# A nanobody against the HicB antitoxin of Aerococcus sanguinicola

A phenylalanine on one strand of the target offers a binder two things at once: a ring to pack against and a backbone to pair with. Nearby lie acidic side chains and a partly hydrophobic helical face. The target is a type II toxin-antitoxin system HicB family antitoxin from Aerococcus sanguinicola, and the binder is a nanobody. All structures and outcomes here come from prediction, with nothing measured in an assay.

Target sequence: MKKLIYPCLIREEDNVYYAEFPDFESCFTDGETFDEAVANAKDLLEGILVVYAKQGKDFPVASRVHGSEEARMVLLEGNLD

Starting nanobody: QVQLVESGGGSVQPGGSLRLSCVVSGYVSSVKAVGWFRQVPGKGLEWVSGILLRSGGTYYADSVKGRFTISQDNAKNTVYLQMNSLKPEDTAMYYCAAGRKNHVTPLLYDYWGKGTQVTVSS

Folding the sequences together gives this model.
């Protein structure tokens, strides 16, 4: 009940790295570099999980998602502490 | 510290168009994202669209894709929602919301406007 790991898909378009979570409806961020997008995505994930926990909502089961030529997949861990 | 004022609501027949405006004032440099939400009386808030102001990235709920367009005019600190091909189910109070983080989400907004009514009926 302590590790919450979700896939994050990151695509690059015109030197902007866009990140989204397949398991969370309508949750997006971006960065000017791949590393910035990953950091912002981790922050977004942890914010979402805090809200889910406060509302008593069940956490989604992580999808099995693979990267593609257009979108790299990164596994991100959210920590509620 | 940040204030949001919506305008542009009104009544229109099905198939019509409206453009909503959300004027951002106060500490505008702290605002990183703007979203549009809507609410039918007796139901919860529904996320409609969002924009990341730095990149200009835009996002839409499936129910409005192809019909609604979110945009920004940085010189006027204003975010727009162009609503085309309006349907009766688009009838709602529309709110803009602003966040201090570079996130578009149905959640996690810091500031909210008071809303503007959109009514689509024959």
């Amino acid at each position: 009940m302590k590790k919450l790991i979700y896939p994050c898909l990151i695509r690059e378009e015109d030197n902007v790295y866009y990140a989204e979570f397949p398991d969370f409806e309508s949750c997006f961020t971006d960065g000017e570099t791949f590393d910035e997008a990953v950091a912002n995505a981790k922050d977004l994930l942890e914010g979402i999980l805090v809200v889910y926990a406060k509302q008593g909502k069940d956490f989604p089961v992580a999808s099995r998602v693979h990267g593609s030529e257009e979108a790299r997949m990164v596994l991100l861990e959210g920590n509620l502490d | 510290q940040v204030q949001l004022v919506e305008s542009g609501g009104g009544s229109v027949q099905p198939g019509g168009s409206l453009r909503l405006s959300c004027v951002v004032s106060g500490y505008v440099s702290s605002v990183k994202a703007v979203g549009w939400f809507r609410q039918v009386p007796g139901k919860g808030l529904e996320w409609v669209s969002g924009i990341l102001l730095r990149s200009g990235g835009t996002y839409y709920a499936d129910s409005v894709k192809g019909r609604f367009t979110i945009s920004q005019d940085n010189a006027k600190n204003t975010v727009y929602l162009q609503m085309n091909s309006l349907k009766p189910e688009d009838t709602a109070m529309y709110y803009c919301a602003a966040g201090r983080k570079n996130h578009v989400t149905p959640l996690l907004y810091d500031y909210w406007g008071k809303g503007t009514q959109v009514t689509v009926s024959s």

Residues are numbered sequentially along each chain, without an antibody scheme. At the start, the binder's CDR2 lies over the target's strands, while CDR3 pairs with the backbone of target Phe28 and extends to the helical face. Every substitution is in the binder, and each mutant is built on the running best and compared with it.

## The strands and the helical face

L52F scores below the starting design. In CDR2, Leu52 packs against target Thr29 and Asp30. Phenylalanine keeps both and adds target Tyr18 and Phe28, so lost contacts do not explain the result. The rigid ring may simply fit less comfortably than leucine.

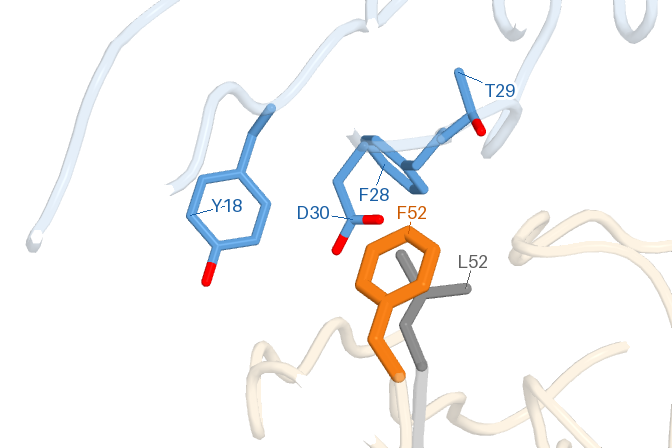
L52F beside target Tyr18, Phe28, Thr29 and Asp30, with the old side chain gray, the new one orange and target residues blue. In every panel, a dashed line is a polar contact in that particular model; only those that persist from model to model count as bonds in the text.

With T105Y + L107T, predicted binding is reduced. At CDR3 position 105, tyrosine trades threonine's contact with target Leu44 for Cys27 and Ile48. At 107, the shorter threonine still touches target Val51 but no longer reaches Tyr52. Binder His103 gains a hydrogen bond to the backbone of target Leu44. Thinner hydrophobic cover at 107 is a plausible cost, though either substitution could be responsible.

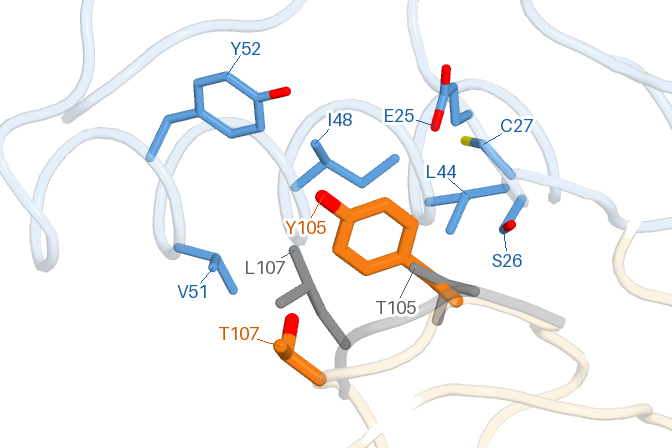
T105Y + L107T with target Cys27, Leu44, Ile48, Val51 and Tyr52.

V104I + L108M comes out ahead in the prediction and becomes the running best. Ile104 retains valine's backbone hydrogen bond and packing with target Phe28. Where Leu108 touches only target Gly47, the longer, flexible methionine also covers Ile48 and Val51, while binder Lys101 loses its packing on target Asp43. Wider coverage of the helix may explain the gain, but this pair does not separate the two changes.

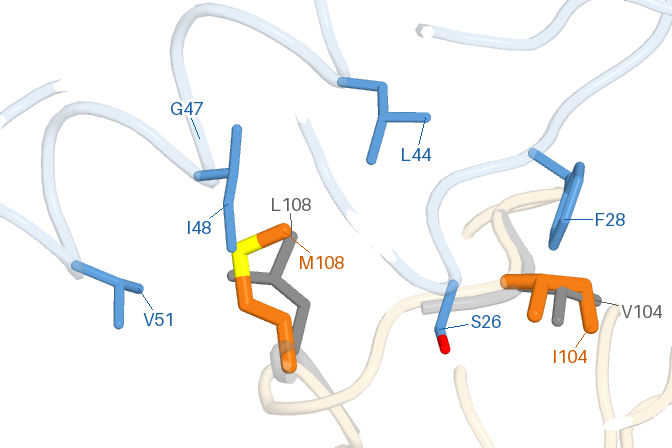
V104I + L108M with target Phe28, Gly47, Ile48 and Val51.

## Around target Phe28

I104W scores far below the running best. Tryptophan keeps the same backbone bond and packing with target Phe28, and binder Thr105 picks up target Leu44. Next door, however, binder His103 loses its hydrogen bond to target Thr29 and its contact with Asn40. This suggests that the large ring disturbs how the loop sits.

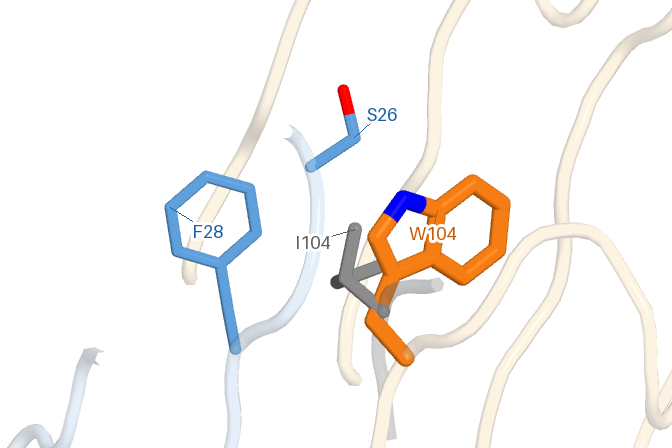
I104W beside target Ser26 and Phe28.

Y59F is predicted to be helpful and is carried forward. Tyr59 in CDR2 packs on target Phe28. Without the hydroxyl, the ring also meets target Tyr18, and binder framework residue Trp47 gains contact with Phe28. The plainer ring probably lets these aromatic groups gather more closely.

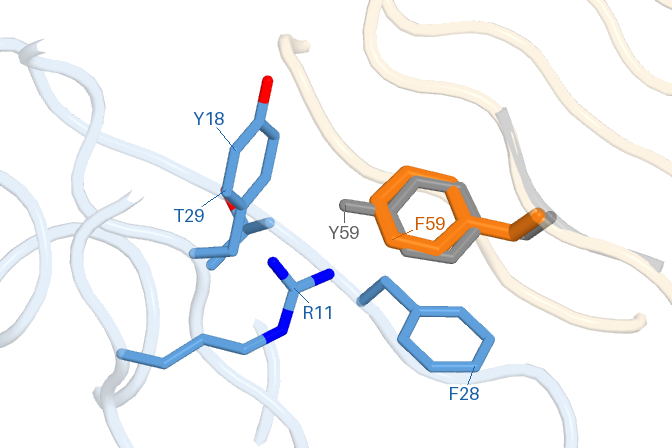
Y59F with target Arg11, Tyr18, Phe28 and Thr29.

For I104F, predicted binding is sharply reduced. Phenylalanine preserves the contacts with target Phe28 and adds Ser26, while binder His103 and Thr105 gain packing on target Thr29 and Leu44, respectively. Yet binder Asn102 loses its bond to the backbone of target Asp30, and binder Arg54 stops packing on target Glu32. As with tryptophan, an aromatic ring here seems to unsettle contacts elsewhere.

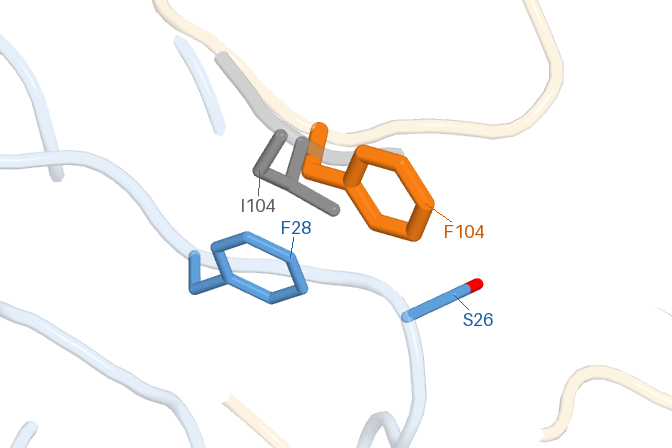
I104F beside target Ser26 and Phe28.

## Target Asp30 and its neighbors

N102Y + P106H falls far behind in the prediction. The amide of CDR3 Asn102 hydrogen-bonds to both the side chain and backbone of target Asp30. Tyrosine loses both bonds, keeping only its backbone link to target Thr29. His106 replaces proline's packing on target Ser26 and Cys27 with hydrogen bonds to Ser26 and the Glu25 backbone. Losing the Asp30 bonds is a likely cost, and losing proline's stiffness may add to it.

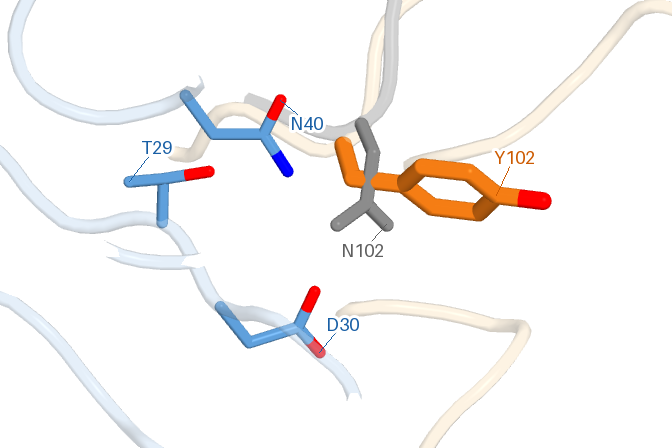
N102Y with target Thr29, Asp30 and Asn40.

L52R is predicted to be very harmful. The model cannot place this mutant on the target with confidence, so there are no new contacts to interpret. Leucine's packing partners include target Asp30, but a nearby acid evidently does not guarantee a home for arginine. Together with L52F, this suggests a preference for a moderately sized aliphatic side chain.

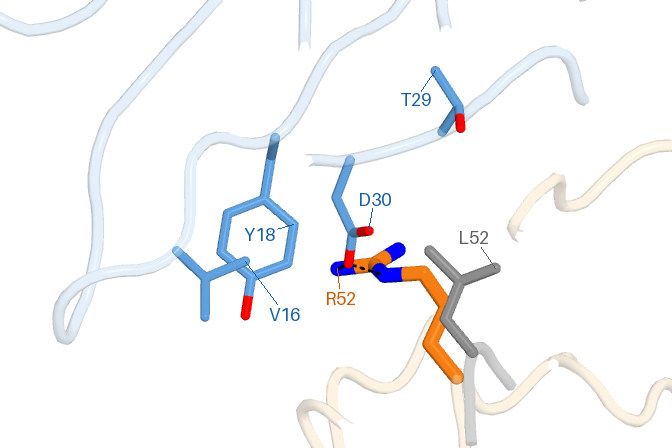
L52R with target Val16, Tyr18, Thr29 and Asp30.

R54N + F59H scores well below the running best, in which CDR2 Arg54 forms salt bridges with target Asp30 and Glu36 and packs on Glu32. The short, neutral asparagine only grazes Glu32. His59 keeps target Phe28 but loses Tyr18. Binder Asn102 also loses its bond to the target Asp30 backbone, and binder His103 leaves target Asn40. Both charge pairing and aromatic packing are reduced, so the cost may be shared.

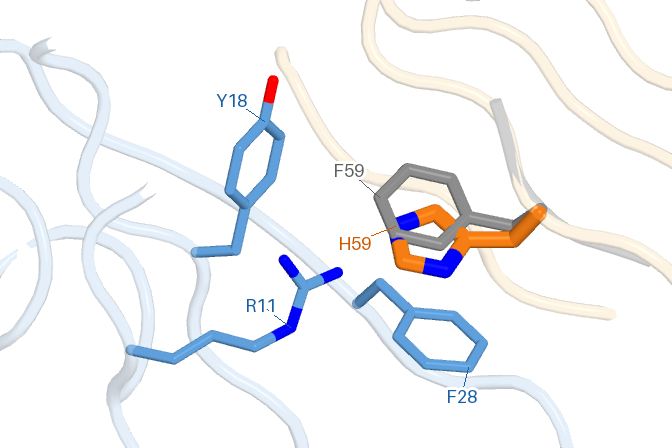
F59H beside target Arg11, Tyr18 and Phe28.

## CDR3 between strand and helix

H103W improves predicted binding and joins the running best. His103 hydrogen-bonds to target Thr29 and Asp43 and packs on Asn40 and Leu44. Tryptophan gives up those bonds and rests on Asp43 and Leu44, while binder Leu107 gains target Ile48. A broad ring against the helix appears to be worth more here than histidine's polar contacts.

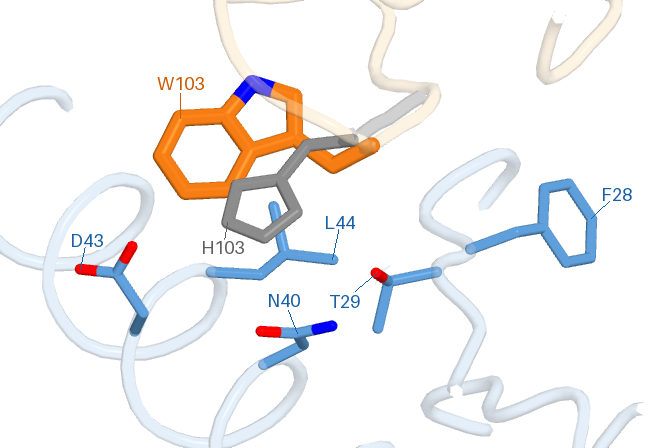
H103W with target Phe28, Thr29, Asn40, Asp43 and Leu44.

K32R + T105N comes out far behind in the prediction. At CDR1 position 32, neither lysine nor arginine holds a consistent contact with the target. Thr105 brushes target Ser26, Cys27 and Leu44, and asparagine brushes only Ser26. These small changes explain little, although the salt bridge from binder Arg54 to target Asp30 also disappears, hinting at an indirect effect on loop placement.

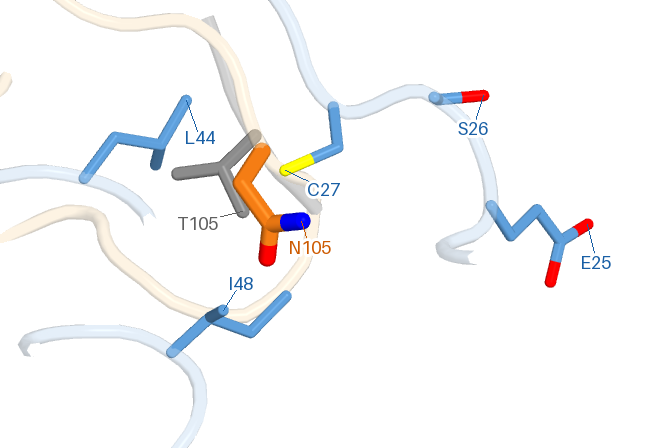
T105N with target Glu25, Ser26, Cys27, Leu44 and Ile48.

N102D greatly reduces predicted binding. Aspartate has nearly the shape of asparagine and keeps the backbone bond to target Thr29, but its side chain cannot donate hydrogen bonds. Both bonds to target Asp30 vanish, leaving two negative charges close together, and binder Arg54 loses its packing on target Glu32. With N102Y, this points to the need for a well-placed donor.

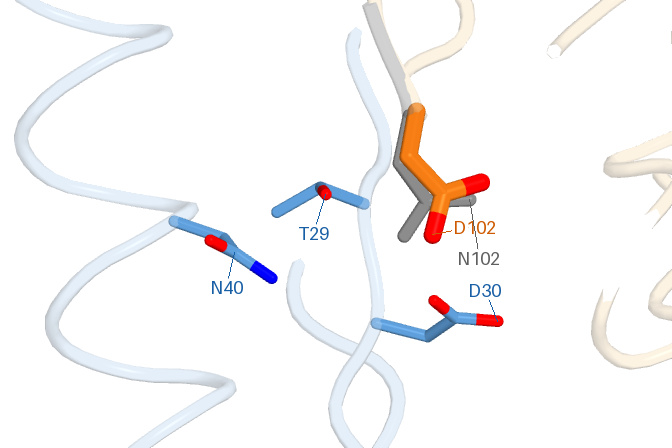
N102D with target Thr29, Asp30 and Asn40.

## The CDR2 surface and the CDR3 loop

F59K + I104V leaves predicted binding about unchanged, so the running best stays. Lys59 loses target Tyr18 but packs on Ser26 and Phe28 and forms a salt bridge with Glu20. Val104 makes the same contacts with target Phe28 as isoleucine. Binder Leu52 and Ser55 gain target Phe28 and Tyr18, respectively. The new charge pair and packing may offset the missing ring.

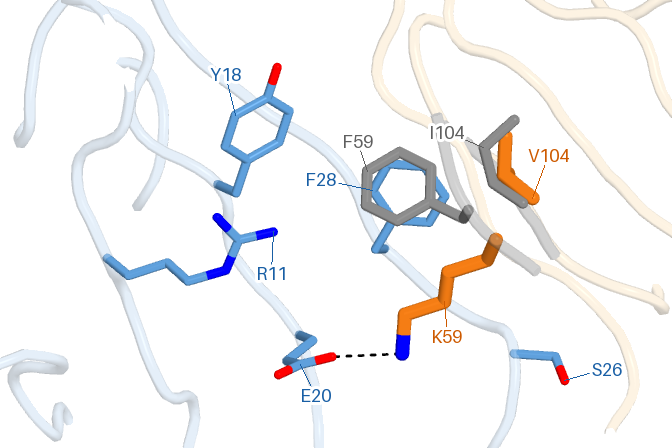
F59K + I104V with target Tyr18, Glu20, Ser26 and Phe28.

R54Y + S55E is predicted to be strongly harmful. Tyr54 loses arginine's salt bridges and makes only glancing contact with target Glu32. Ser55 packs on target Val16 and hydrogen-bonds to Asp30, whereas glutamate lies against Asp30 and Glu32, with its charge near Glu32 and Glu36. Binder Leu107 also loses target Ile48. Removing a positive charge while adding a negative one probably works against this acidic patch twice.

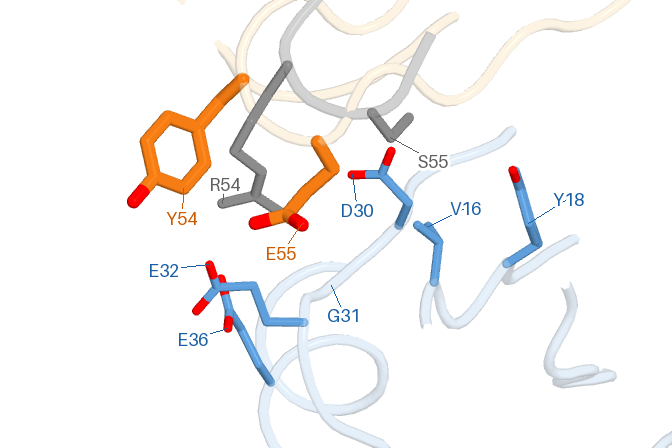
R54Y + S55E with target Val16, Asp30, Glu32 and Glu36.

W103N + I104M scores far below the running best, and the model finds no reliable arrangement for the complex. The pair removes the ring that covers target Asp43 and Leu44 and the branched side chain against target Phe28. Changing two adjacent supports may leave CDR3 poorly seated, but their separate effects are unknown.

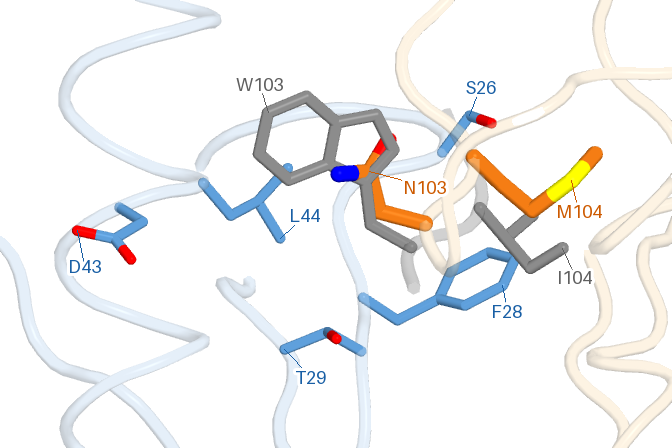
W103N + I104M with target Phe28, Asp43 and Leu44.

G57E + T105I lands far behind in the prediction. CDR2 Gly57 only skims target Tyr18, while glutamate packs on it and forms a hydrogen bond. Ile105 turns threonine's light touch into packing on target Leu44, Gly47 and Ile48, and binder Trp103 gains Gly47 too. However, binder Leu107 loses target Ile48, Val51 and Tyr52. Isoleucine may displace this neighbor from the helix, though a cost from replacing the flexible glycine cannot be excluded.

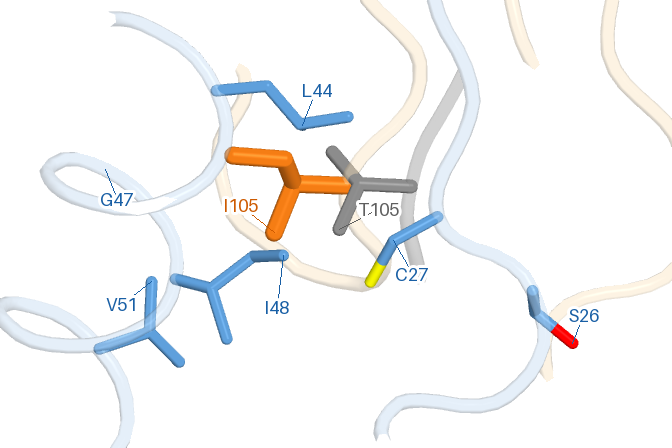
T105I with target Leu44, Gly47, Ile48 and Val51.

## What the target wants

The overall best design carries Y59F + H103W + V104I + L108M. It scores far above the start, with a confidently predicted interface.

Final nanobody: QVQLVESGGGSVQPGGSLRLSCVVSGYVSSVKAVGWFRQVPGKGLEWVSGILLRSGGTFYADSVKGRFTISQDNAKNTVYLQMNSLKPEDTAMYYCAAGRKNWITPLMYDYWGKGTQVTVSS

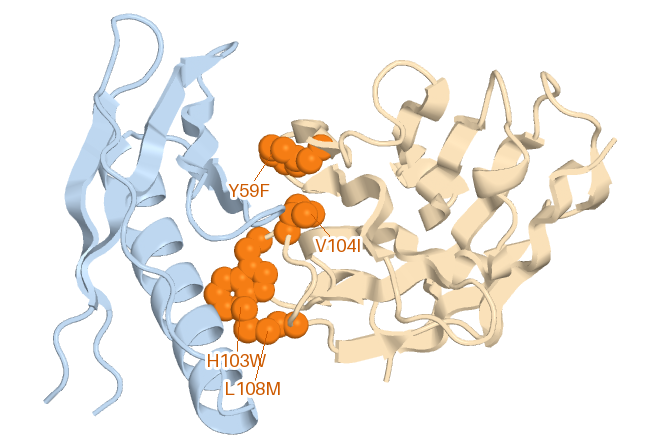
The whole final complex, with the target pale blue, the binder pale orange and side chains that differ from the start as orange spheres.

Around target Phe28, the predictions favor isoleucine or valine at binder position 104, with its backbone paired to the strand, and leucine at 52. Phenylalanine is preferred to tyrosine at 59, where lysine is also tolerated alongside Val104.

At target Asp30 and its acidic neighbors, they favor hydrogen-bond donors and positive charge. Binder Asn102 has the clearest support, while Arg54 and Ser55 are tested only in pairs. Binder Lys101 keeps a salt bridge to target Asp43 but is never varied.

On the helical face, from target Leu44 to Tyr52, the predictions favor broad hydrophobic cover from binder Trp103, Leu107 and Met108.

They disfavor aromatic rings at binder position 104, phenylalanine or arginine at 52, and negative charge facing the acidic patch. Every pair that replaces binder Thr105 also scores lower, so that position calls for caution even where a substitution adds contacts.